User: The target is a bacterial type II toxin-antitoxin system HicA family toxin: MRIRNLIAQLEDAGFVLVRTRGDHRIYEYRDATDHHLIAEVTIAGHDPDNAPPYLIREVRDAIEAAGGTWED

The starting antibody Fv, with heavy (HC) and light (LC) chains each numbered sequentially, is: VH: EVQLVQSGAEVKKPGESLKISCKGSGYTYDFYLIAWVRQMPGKGLEWMGMIVMKNLFERYSPSFQGQVTISADKSITTAYLQWSSLKASDTAMYYCARFKRRSPPLRIYWGQGTLVTVSS VL: DIVMTQTPLSSPVTLGQPASISCRSSQSVVSRLGNNYLSWLQQRPGQPPRLLIYKASNRASGVPDRFSGSGAGTDFTLKISRVEAEDVGVYYCMQIRKHPYTFGGGTKVEIK

The two are predicted to dock like this:
């Protein structure tokens, strides 16, 4: 699974890119009403790269914490 | 085996409070969601809302926002649906459902339903 | 919210004959990865719903192959190739593309 696919799934679930620091992109999902942080994940690497297994697991967990749908 | 067992049928009067339960067993995964679905007599299915068991994040359909409270006690794997003041129009069958979306294929585990009757 | 519209409301069929149910969504239920997040449920009389089809065309475990799903985007079809007595009930489409998840109004399948 490529990093661009992880990002597409984060965006589909309503995550927003809030910071970029080098090749690290920080995505957040916040409550629409009071804006408290519900889930966060940092994406390291570039869109065409294959995602390492730990990152796939972290993105999946973040999406599910926001009540979103994960795609294998 | 995953099972969802709901609390028993309820007969209530308008203005009374109510809390019904949905207890899960046979699974320890933390990030599943439990949904509540209403079915009014002779009518279709309506999504009321859901709760993520790991972080207790709750979401509601707009027509149910402010009308019910969804909550959970993750130590006993139980979700709740609660009214502060019942109306006759709350008479319905209420199902809980657990969505397992991590593993293909998609699996939905349904409770047996809780019939709530609200009448004078 | 994504509105799901089913037709027909009622489908009386002769045993052994086909049935076809349509579901249309007010918005695309396709993910950015190309998956159609449209499911079909069966509710037999007096029972909770049961998942039949997920991702438009995939049969859930234990579902007979006489049930098939097709379609993409906003237009979807459930077919029962040869209706049997145990197929009596109400069928719902459901989208899980965006919260809140939403159901179609239901189609009653019955033997005439």
């Amino acid at each position: 699974m490529r990093i661009r696919n992880l990002i597409a799934q984060l965006e589909d679930a309503g995550f927003v890119l809030v910071r970029t620091r080098g090749d690290h992109r920080i995505y957040e999902y916040r409550d629409a009403t009071d804006h408290h942080l519900i889930a966060e994940v940092t994406i390291a690497g570039h869109d065409p790269d294959n995602a390492p297994p730990y990152l796939i697991r972290e993105v999946r967990d973040a999406i599910e914490a926001a009540g979103g749908t994960w795609e294998d | 085996e995953v099972q969802l067992v709901q609390s028993g049928a309820e007969v209530k009067k308008p203005g009374e409070s109510l809390k019904i339960s949905c207890k899960g067993s046979g699974y320890t995964y933390d990030f599943y969601l439990i949904a509540w679905v209403r079915q009014m007599p002779g009518k279709g299915l309506e999504w009321m809302g859901m709760i993520v068991m790991k972080n207790l994040f709750e979401r509601y359909s707009p027509s149910f926002q402010g009308q019910v409270t969804i909550s959970a006690d993750k130590s006993i794997t139980t979700a709740y649906l609660q009214w502060s003041s019942l109306k006759a129009s709350d008479t319905a069958m209420y199902y809980c459902a657990r969505f397992k979306r991590r593993s293909p294929p998609l699996r939905i585990y349904w409770g047996q339903g809780t019939l709530v009757t609200v009448s004078s | 919210d994504i509105v799901m519209t089913q037709t027909p409301l009622s489908s009386p069929v002769t045993l052994g004959q086909p049935a076809s149910i349509s579901c249309r969504s007010s918005q695309s239920v396709v993910s950015r990865l190309g998956n159609n997040y449209l499911s079909w449920l069966q509710q037999r009389p007096g029972q909770p719903p049961r998942l039949l089809i997920y991702k438009a065309s995939n049969r859930a475990s234990g579902v007979p192959d006489r049930f098939s799903g097709s379609g993409a985007g906003t237009d979807f079809t459930l077919k029962i190739s040869r209706v049997e007595a145990e197929d009596v009930g109400v069928y719902y489409c459901m989208q899980i593309r965006k919260h809140p998840y939403t159901f179609g109004g239901g189609t009653k399948v019955e033997i005439k």

Reply: All structures and outcomes here are computed predictions, untested by experiment.

User: So if I introduce HC R101L, does binding go down?

Reply: No, it is predicted to hold steady. In CDR-H3, Arg101 hydrogen-bonds to target Thr69 and the backbone of Gly67 and Gly68. Leucine only grazes that loop, so those bonds appear dispensable. The start remains the running best.

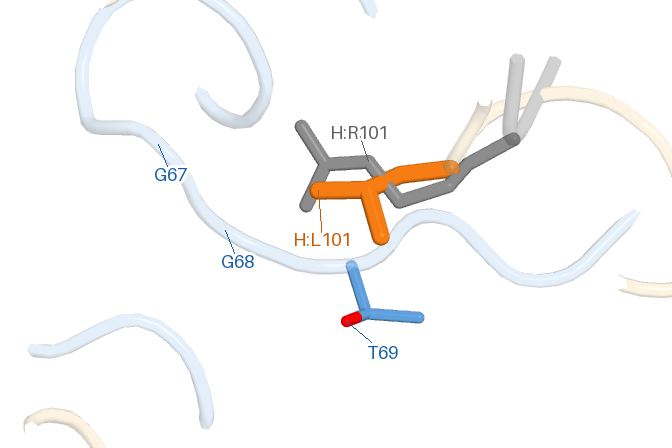
HC R101L beside target Gly67, Gly68 and Thr69, with the old side chain gray, the new one orange and target residues blue. In every panel, a dashed line is a polar contact in that particular model; the text follows the consensus of the predictions, so the two can differ.

User: If we make LC H99N, do we lose affinity?

Reply: Yes, predicted affinity falls sharply. In CDR-L3, His99 hydrogen-bonds to the backbone of target Gly67. Asparagine may be too short to reach it, though this candidate has no reliable structure to check.

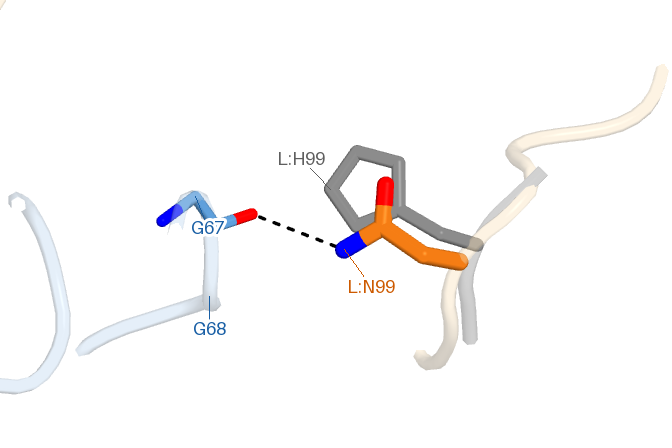
LC H99N near target Gly67 and Gly68.

User: Is HC Y29F + HC S103G + LC R32K + LC Y101R a stronger binder than the running best?

Reply: No, it is predicted to be much weaker. Beforehand, LC Arg32 forms a salt bridge with target Glu11 and LC Tyr101 hydrogen-bonds to target Thr69, while both HC residues make little contact. The candidate cannot be placed reliably, and no single mutation can be blamed.

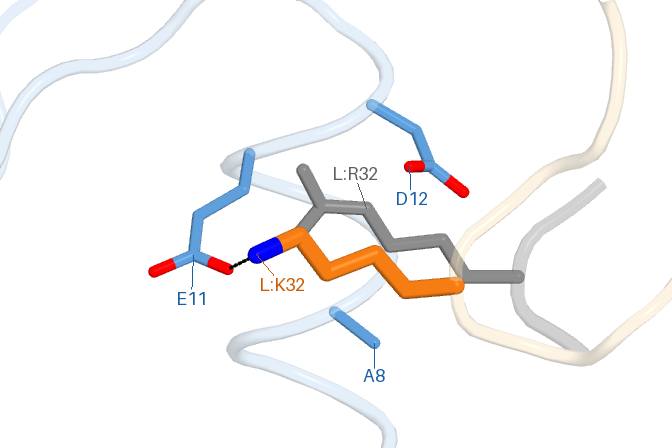
LC R32K near target Ala8, Glu11 and Asp12.

User: Is HC F31S + HC R101L + HC S103D + LC H99K predicted to be the better binder here?

Reply: Yes, predicted far better, and it becomes the running best. HC Phe31 rested against target Asp61, Glu64 and Ala65; serine instead hydrogen-bonds to Glu64, plausibly suiting this acidic helix better. HC Leu101 lies against target Glu64 and Gly67 and pairs backbone to backbone with Trp70.

LC Lys99 keeps the bond to target Gly67, while HC Asp103 sits near the like-charged target Asp72. The gain belongs to the set, since HC R101L alone made no clear difference and the others are not isolated.

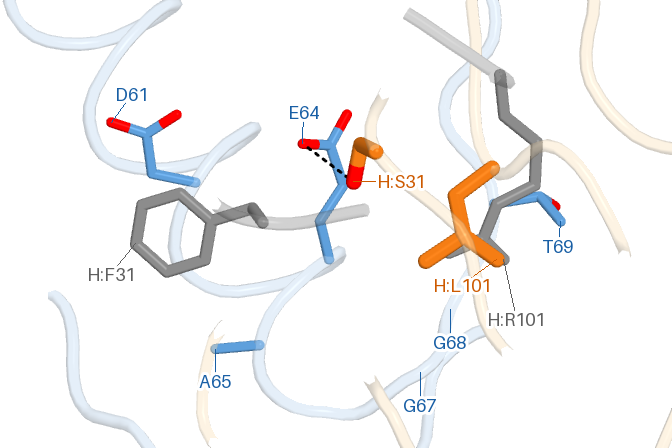
HC R101L and HC F31S with target Asp61, Glu64, Ala65, Gly67 and Thr69.

User: How does HC L101F + HC L106N + LC S31D + LC R97P alter the interaction?

Reply: The predicted interaction is greatly diminished, with no dependable bound structure. Proline cannot keep the salt bridge from LC Arg97 to target Asp12, and LC Asp31 could repel that same residue. Both replaced HC leucines also touched the target, so several causes are possible.

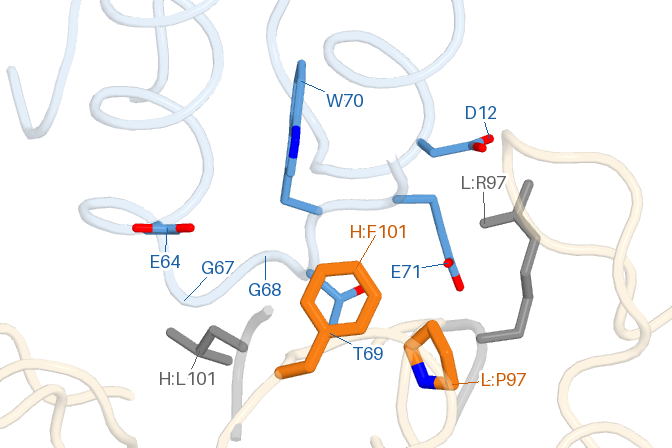
HC L101F and LC R97P laid onto the earlier design's pose, near target Asp12, Glu64, Gly67 and Trp70.

User: Up, down, or flat: binding after LC Y101S?

Reply: Flat, in the prediction. In the running best, LC Tyr101 no longer bonds to target Thr69 and only brushes Gly67, so there is apparently little to lose. Serine makes no lasting contact and is not carried forward.

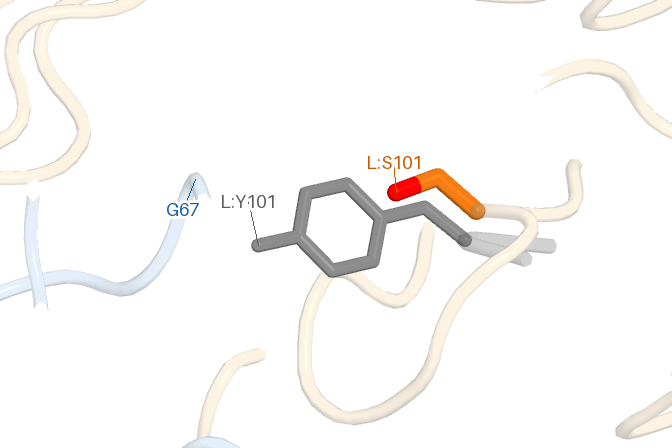
LC Y101S near target Gly67.

User: So if I introduce LC R32W, does binding go down?

Reply: Yes, predicted binding drops steeply. In CDR-L1, Arg32 forms salt bridges with target Glu11 and Asp12. Tryptophan lies along the same helix and hydrogen-bonds to target Gln9, but that probably cannot replace the charge pairing. HC Pro105 and Leu106 also lose contact with target Thr69.

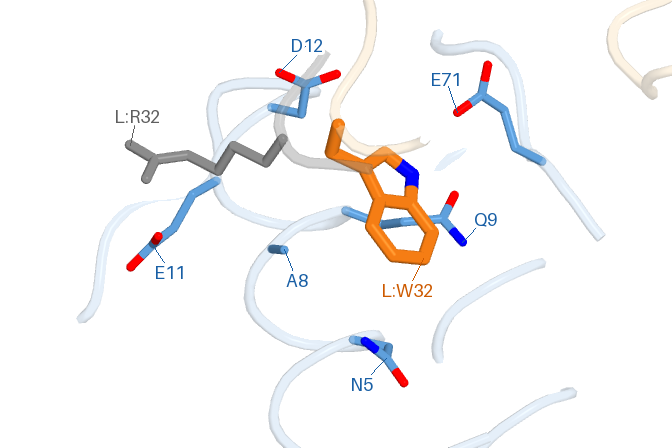
LC R32W with target Asn5, Ala8, Gln9, Glu11 and Asp12.

User: If we make HC K100E, do we lose affinity?

Reply: No, we gain predicted affinity, and this becomes the running best. The lysine hardly reaches target Thr69, and glutamate makes no stable contact, so the effect looks indirect. HC Asp103 now pairs its backbone with those of target Trp70 and Asp72 and escapes the like-charge contact. CDR-H3 may settle more favorably, although HC Pro105 and Leu106 leave target Thr69.

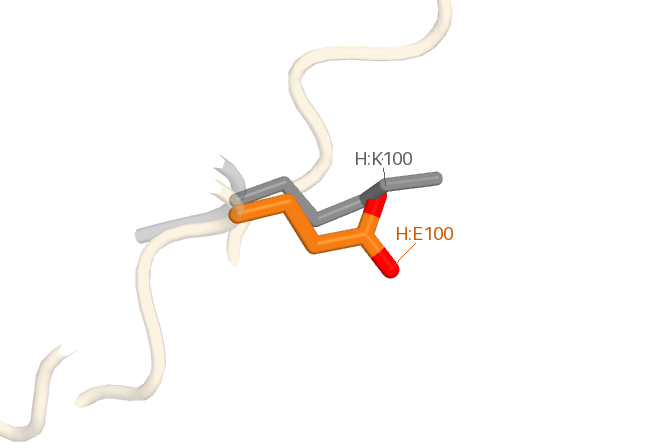
HC K100E, with no target residue close enough to draw.

User: Is HC R102M a stronger binder than the running best?

Reply: No, it is modelled as equivalent and is not kept. Arginine forms a salt bridge with target Glu64 but sits near the positive Arg60. Methionine rests on target Trp70 and Asp72 instead, so the gains and losses may cancel.

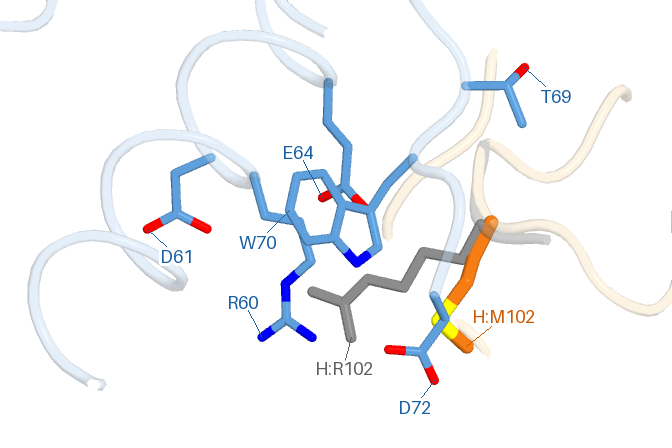
HC R102M among target Arg60, Glu64, Trp70 and Asp72.

User: Is HC L101T predicted to be the better binder here?

Reply: No, predicted comparable, so leucine stays. Threonine trades packing against target Glu64 and Gly67 for a hydrogen bond to Glu64. The backbone bond to target Trp70 persists, and a hydrophobic side chain seems unnecessary.

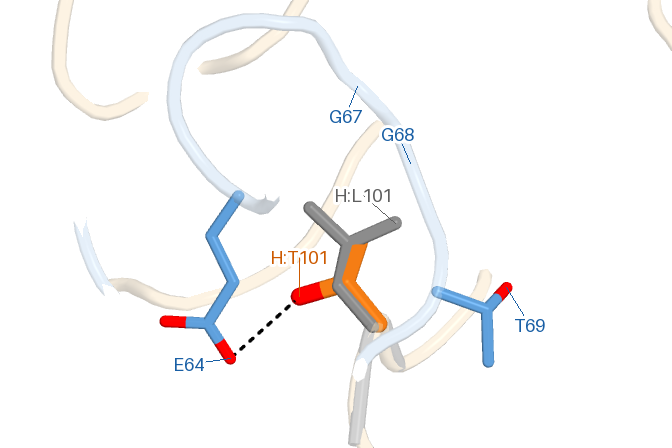
HC L101T beside target Glu64, Gly67, Gly68 and Thr69.

User: State how HC L101F alters the interaction.

Reply: The modelled interaction is diminished. Phenylalanine keeps leucine's contacts and adds target Gly68, but HC Asp103 loses its backbone bond to target Asp72. The rigid ring may nudge CDR-H3 out of alignment.

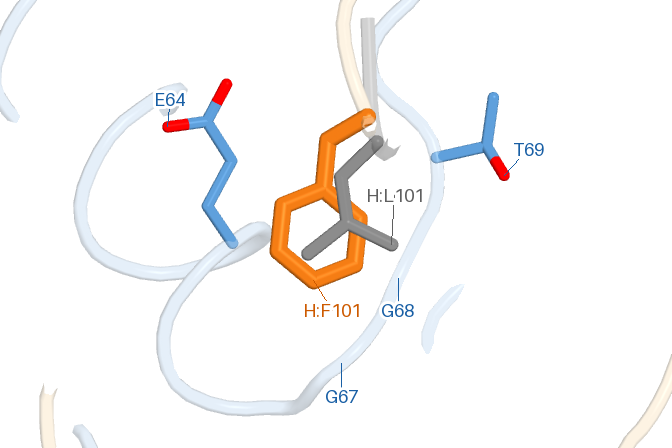
HC L101F beside target Glu64, Gly67, Gly68 and Thr69.

User: Up, down, or flat: binding after HC S31Y?

Reply: Down, by a large predicted margin. Tyrosine touches target Glu64 without serine's hydrogen bond, and HC Asp103 again loses its bond to target Asp72. This suggests that a small polar residue suits this CDR-H1 position, consistent with the earlier candidate containing HC F31S.

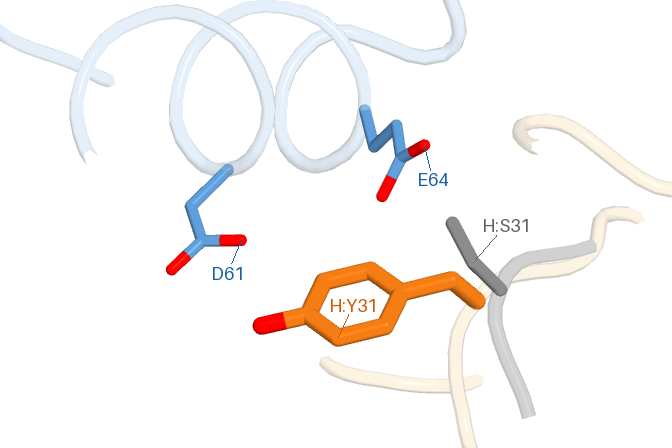
HC S31Y near target Asp61 and Glu64.

User: So if I introduce HC N55M + HC L101H + LC R32L + LC Y37H, does binding go down?

Reply: Yes, it is expected to drop a long way. HC Met55 loses asparagine's hydrogen bond to the backbone of target Ala65, and LC Leu32 loses the salt bridges to target Glu11 and Asp12. HC His101 bonds to target Gly68, while LC His37 still holds target Glu71. The lost charge echoes LC R32W, but its share cannot be separated.

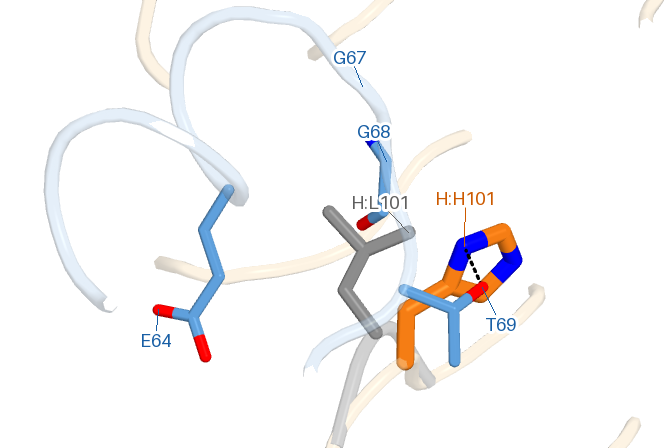
HC L101H beside target Glu64, Gly67, Gly68 and Thr69.

User: If we make HC Y29F + HC R102M + HC D103N + LC L33P, do we lose affinity?

Reply: Yes, computed affinity falls heavily, and the binding geometry is uncertain. LC Leu33 lay against target Gln9 and Glu71, and HC Asp103 paired with the target backbone. HC Tyr29 made no regular contact, and HC R102M alone was tolerated. Proline might distort CDR-L1, but the cause is unresolved.

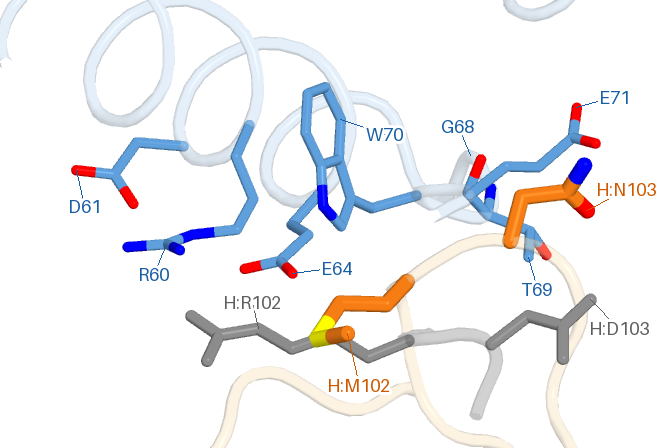
HC D103N and HC R102M laid onto the earlier design's pose, near target Arg60, Glu64 and Trp70.

User: Is LC S31T a stronger binder than the running best?

Reply: Yes, predicted stronger, and it is carried forward. Threonine keeps serine's hydrogen bond to target Glu71 and adds packing there, presumably through its extra methyl group. However, LC Arg32 loses its salt bridge to target Asp12 and LC Tyr37 its hydrogen bond to target Glu71, so the contacts explain the gain only partly.

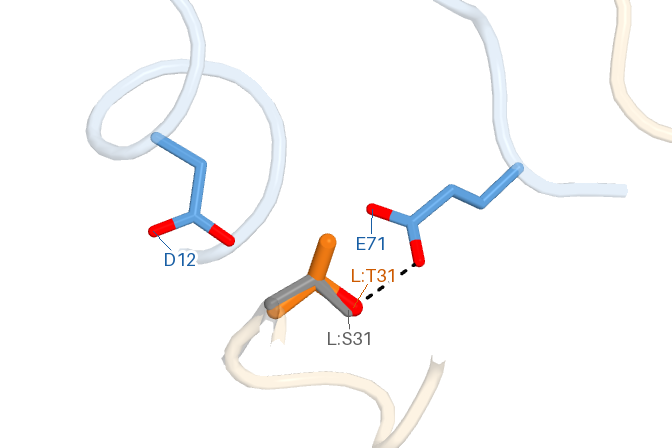
LC S31T with target Asp12 and Glu71.

User: Is HC L101Q predicted to be the better binder here?

Reply: No, predicted comparable, and the running best stands. Glutamine keeps the backbone pairing with target Trp70 and adds hydrogen bonds to the backbone of Glu64 and Gly68. HC Lys54 also gains a salt bridge to target Glu64. The cost of stripping water from these polar groups may offset the new bonds.

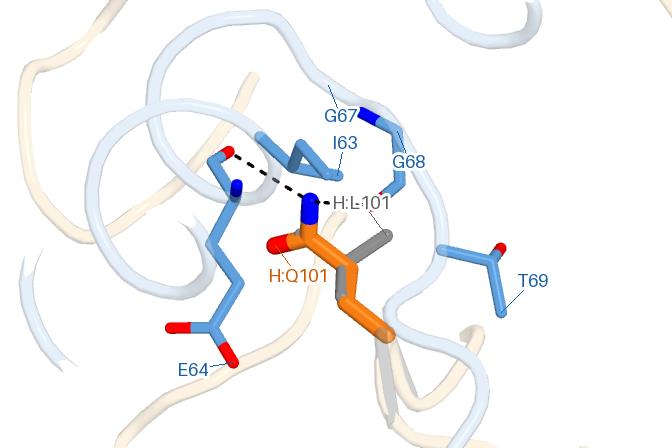
HC L101Q beside target Ile63, Glu64, Gly67 and Gly68.

User: Which design ranks best overall?

Reply: The one carrying HC F31S + HC K100E + HC R101L + HC S103D + LC S31T + LC H99K, predicted to bind far better than the start: VH: EVQLVQSGAEVKKPGESLKISCKGSGYTYDSYLIAWVRQMPGKGLEWMGMIVMKNLFERYSPSFQGQVTISADKSITTAYLQWSSLKASDTAMYYCARFELRDPPLRIYWGQGTLVTVSS VL: DIVMTQTPLSSPVTLGQPASISCRSSQSVVTRLGNNYLSWLQQRPGQPPRLLIYKASNRASGVPDRFSGSGAGTDFTLKISRVEAEDVGVYYCMQIRKKPYTFGGGTKVEIK

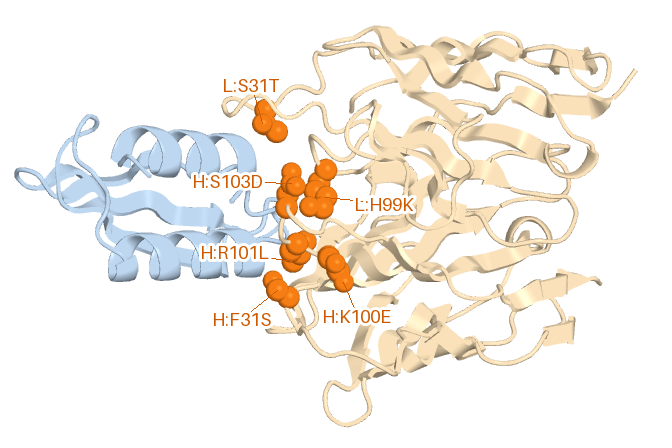
The whole final complex, with the target pale blue, the binder pale orange and side chains that differ from the start as orange spheres.

User: What does this target want from a binder?

Reply: The predictions favor positive charge facing target Glu11 and Asp12, supplied by LC Arg32 and probably LC Arg97. They favor small hydroxyl side chains at HC 31 and LC 31, facing target Glu64 and Glu71 respectively. LC 99 appears to need a donor that reaches target Gly67, as histidine and lysine do.

In CDR-H3, they favor backbone pairing from HC 101 and 103 to target Trp70 and Asp72, with glutamate over lysine at HC 100. HC 101 accepts leucine, threonine or glutamine about equally. HC Asn55, Phe57 and Arg59 and LC Leu33, Asn35 and Tyr37 also line the interface, though no candidate isolates their roles.

The predictions argue against aromatic rings at HC 31, HC 101 and LC 32, and against asparagine at LC 99.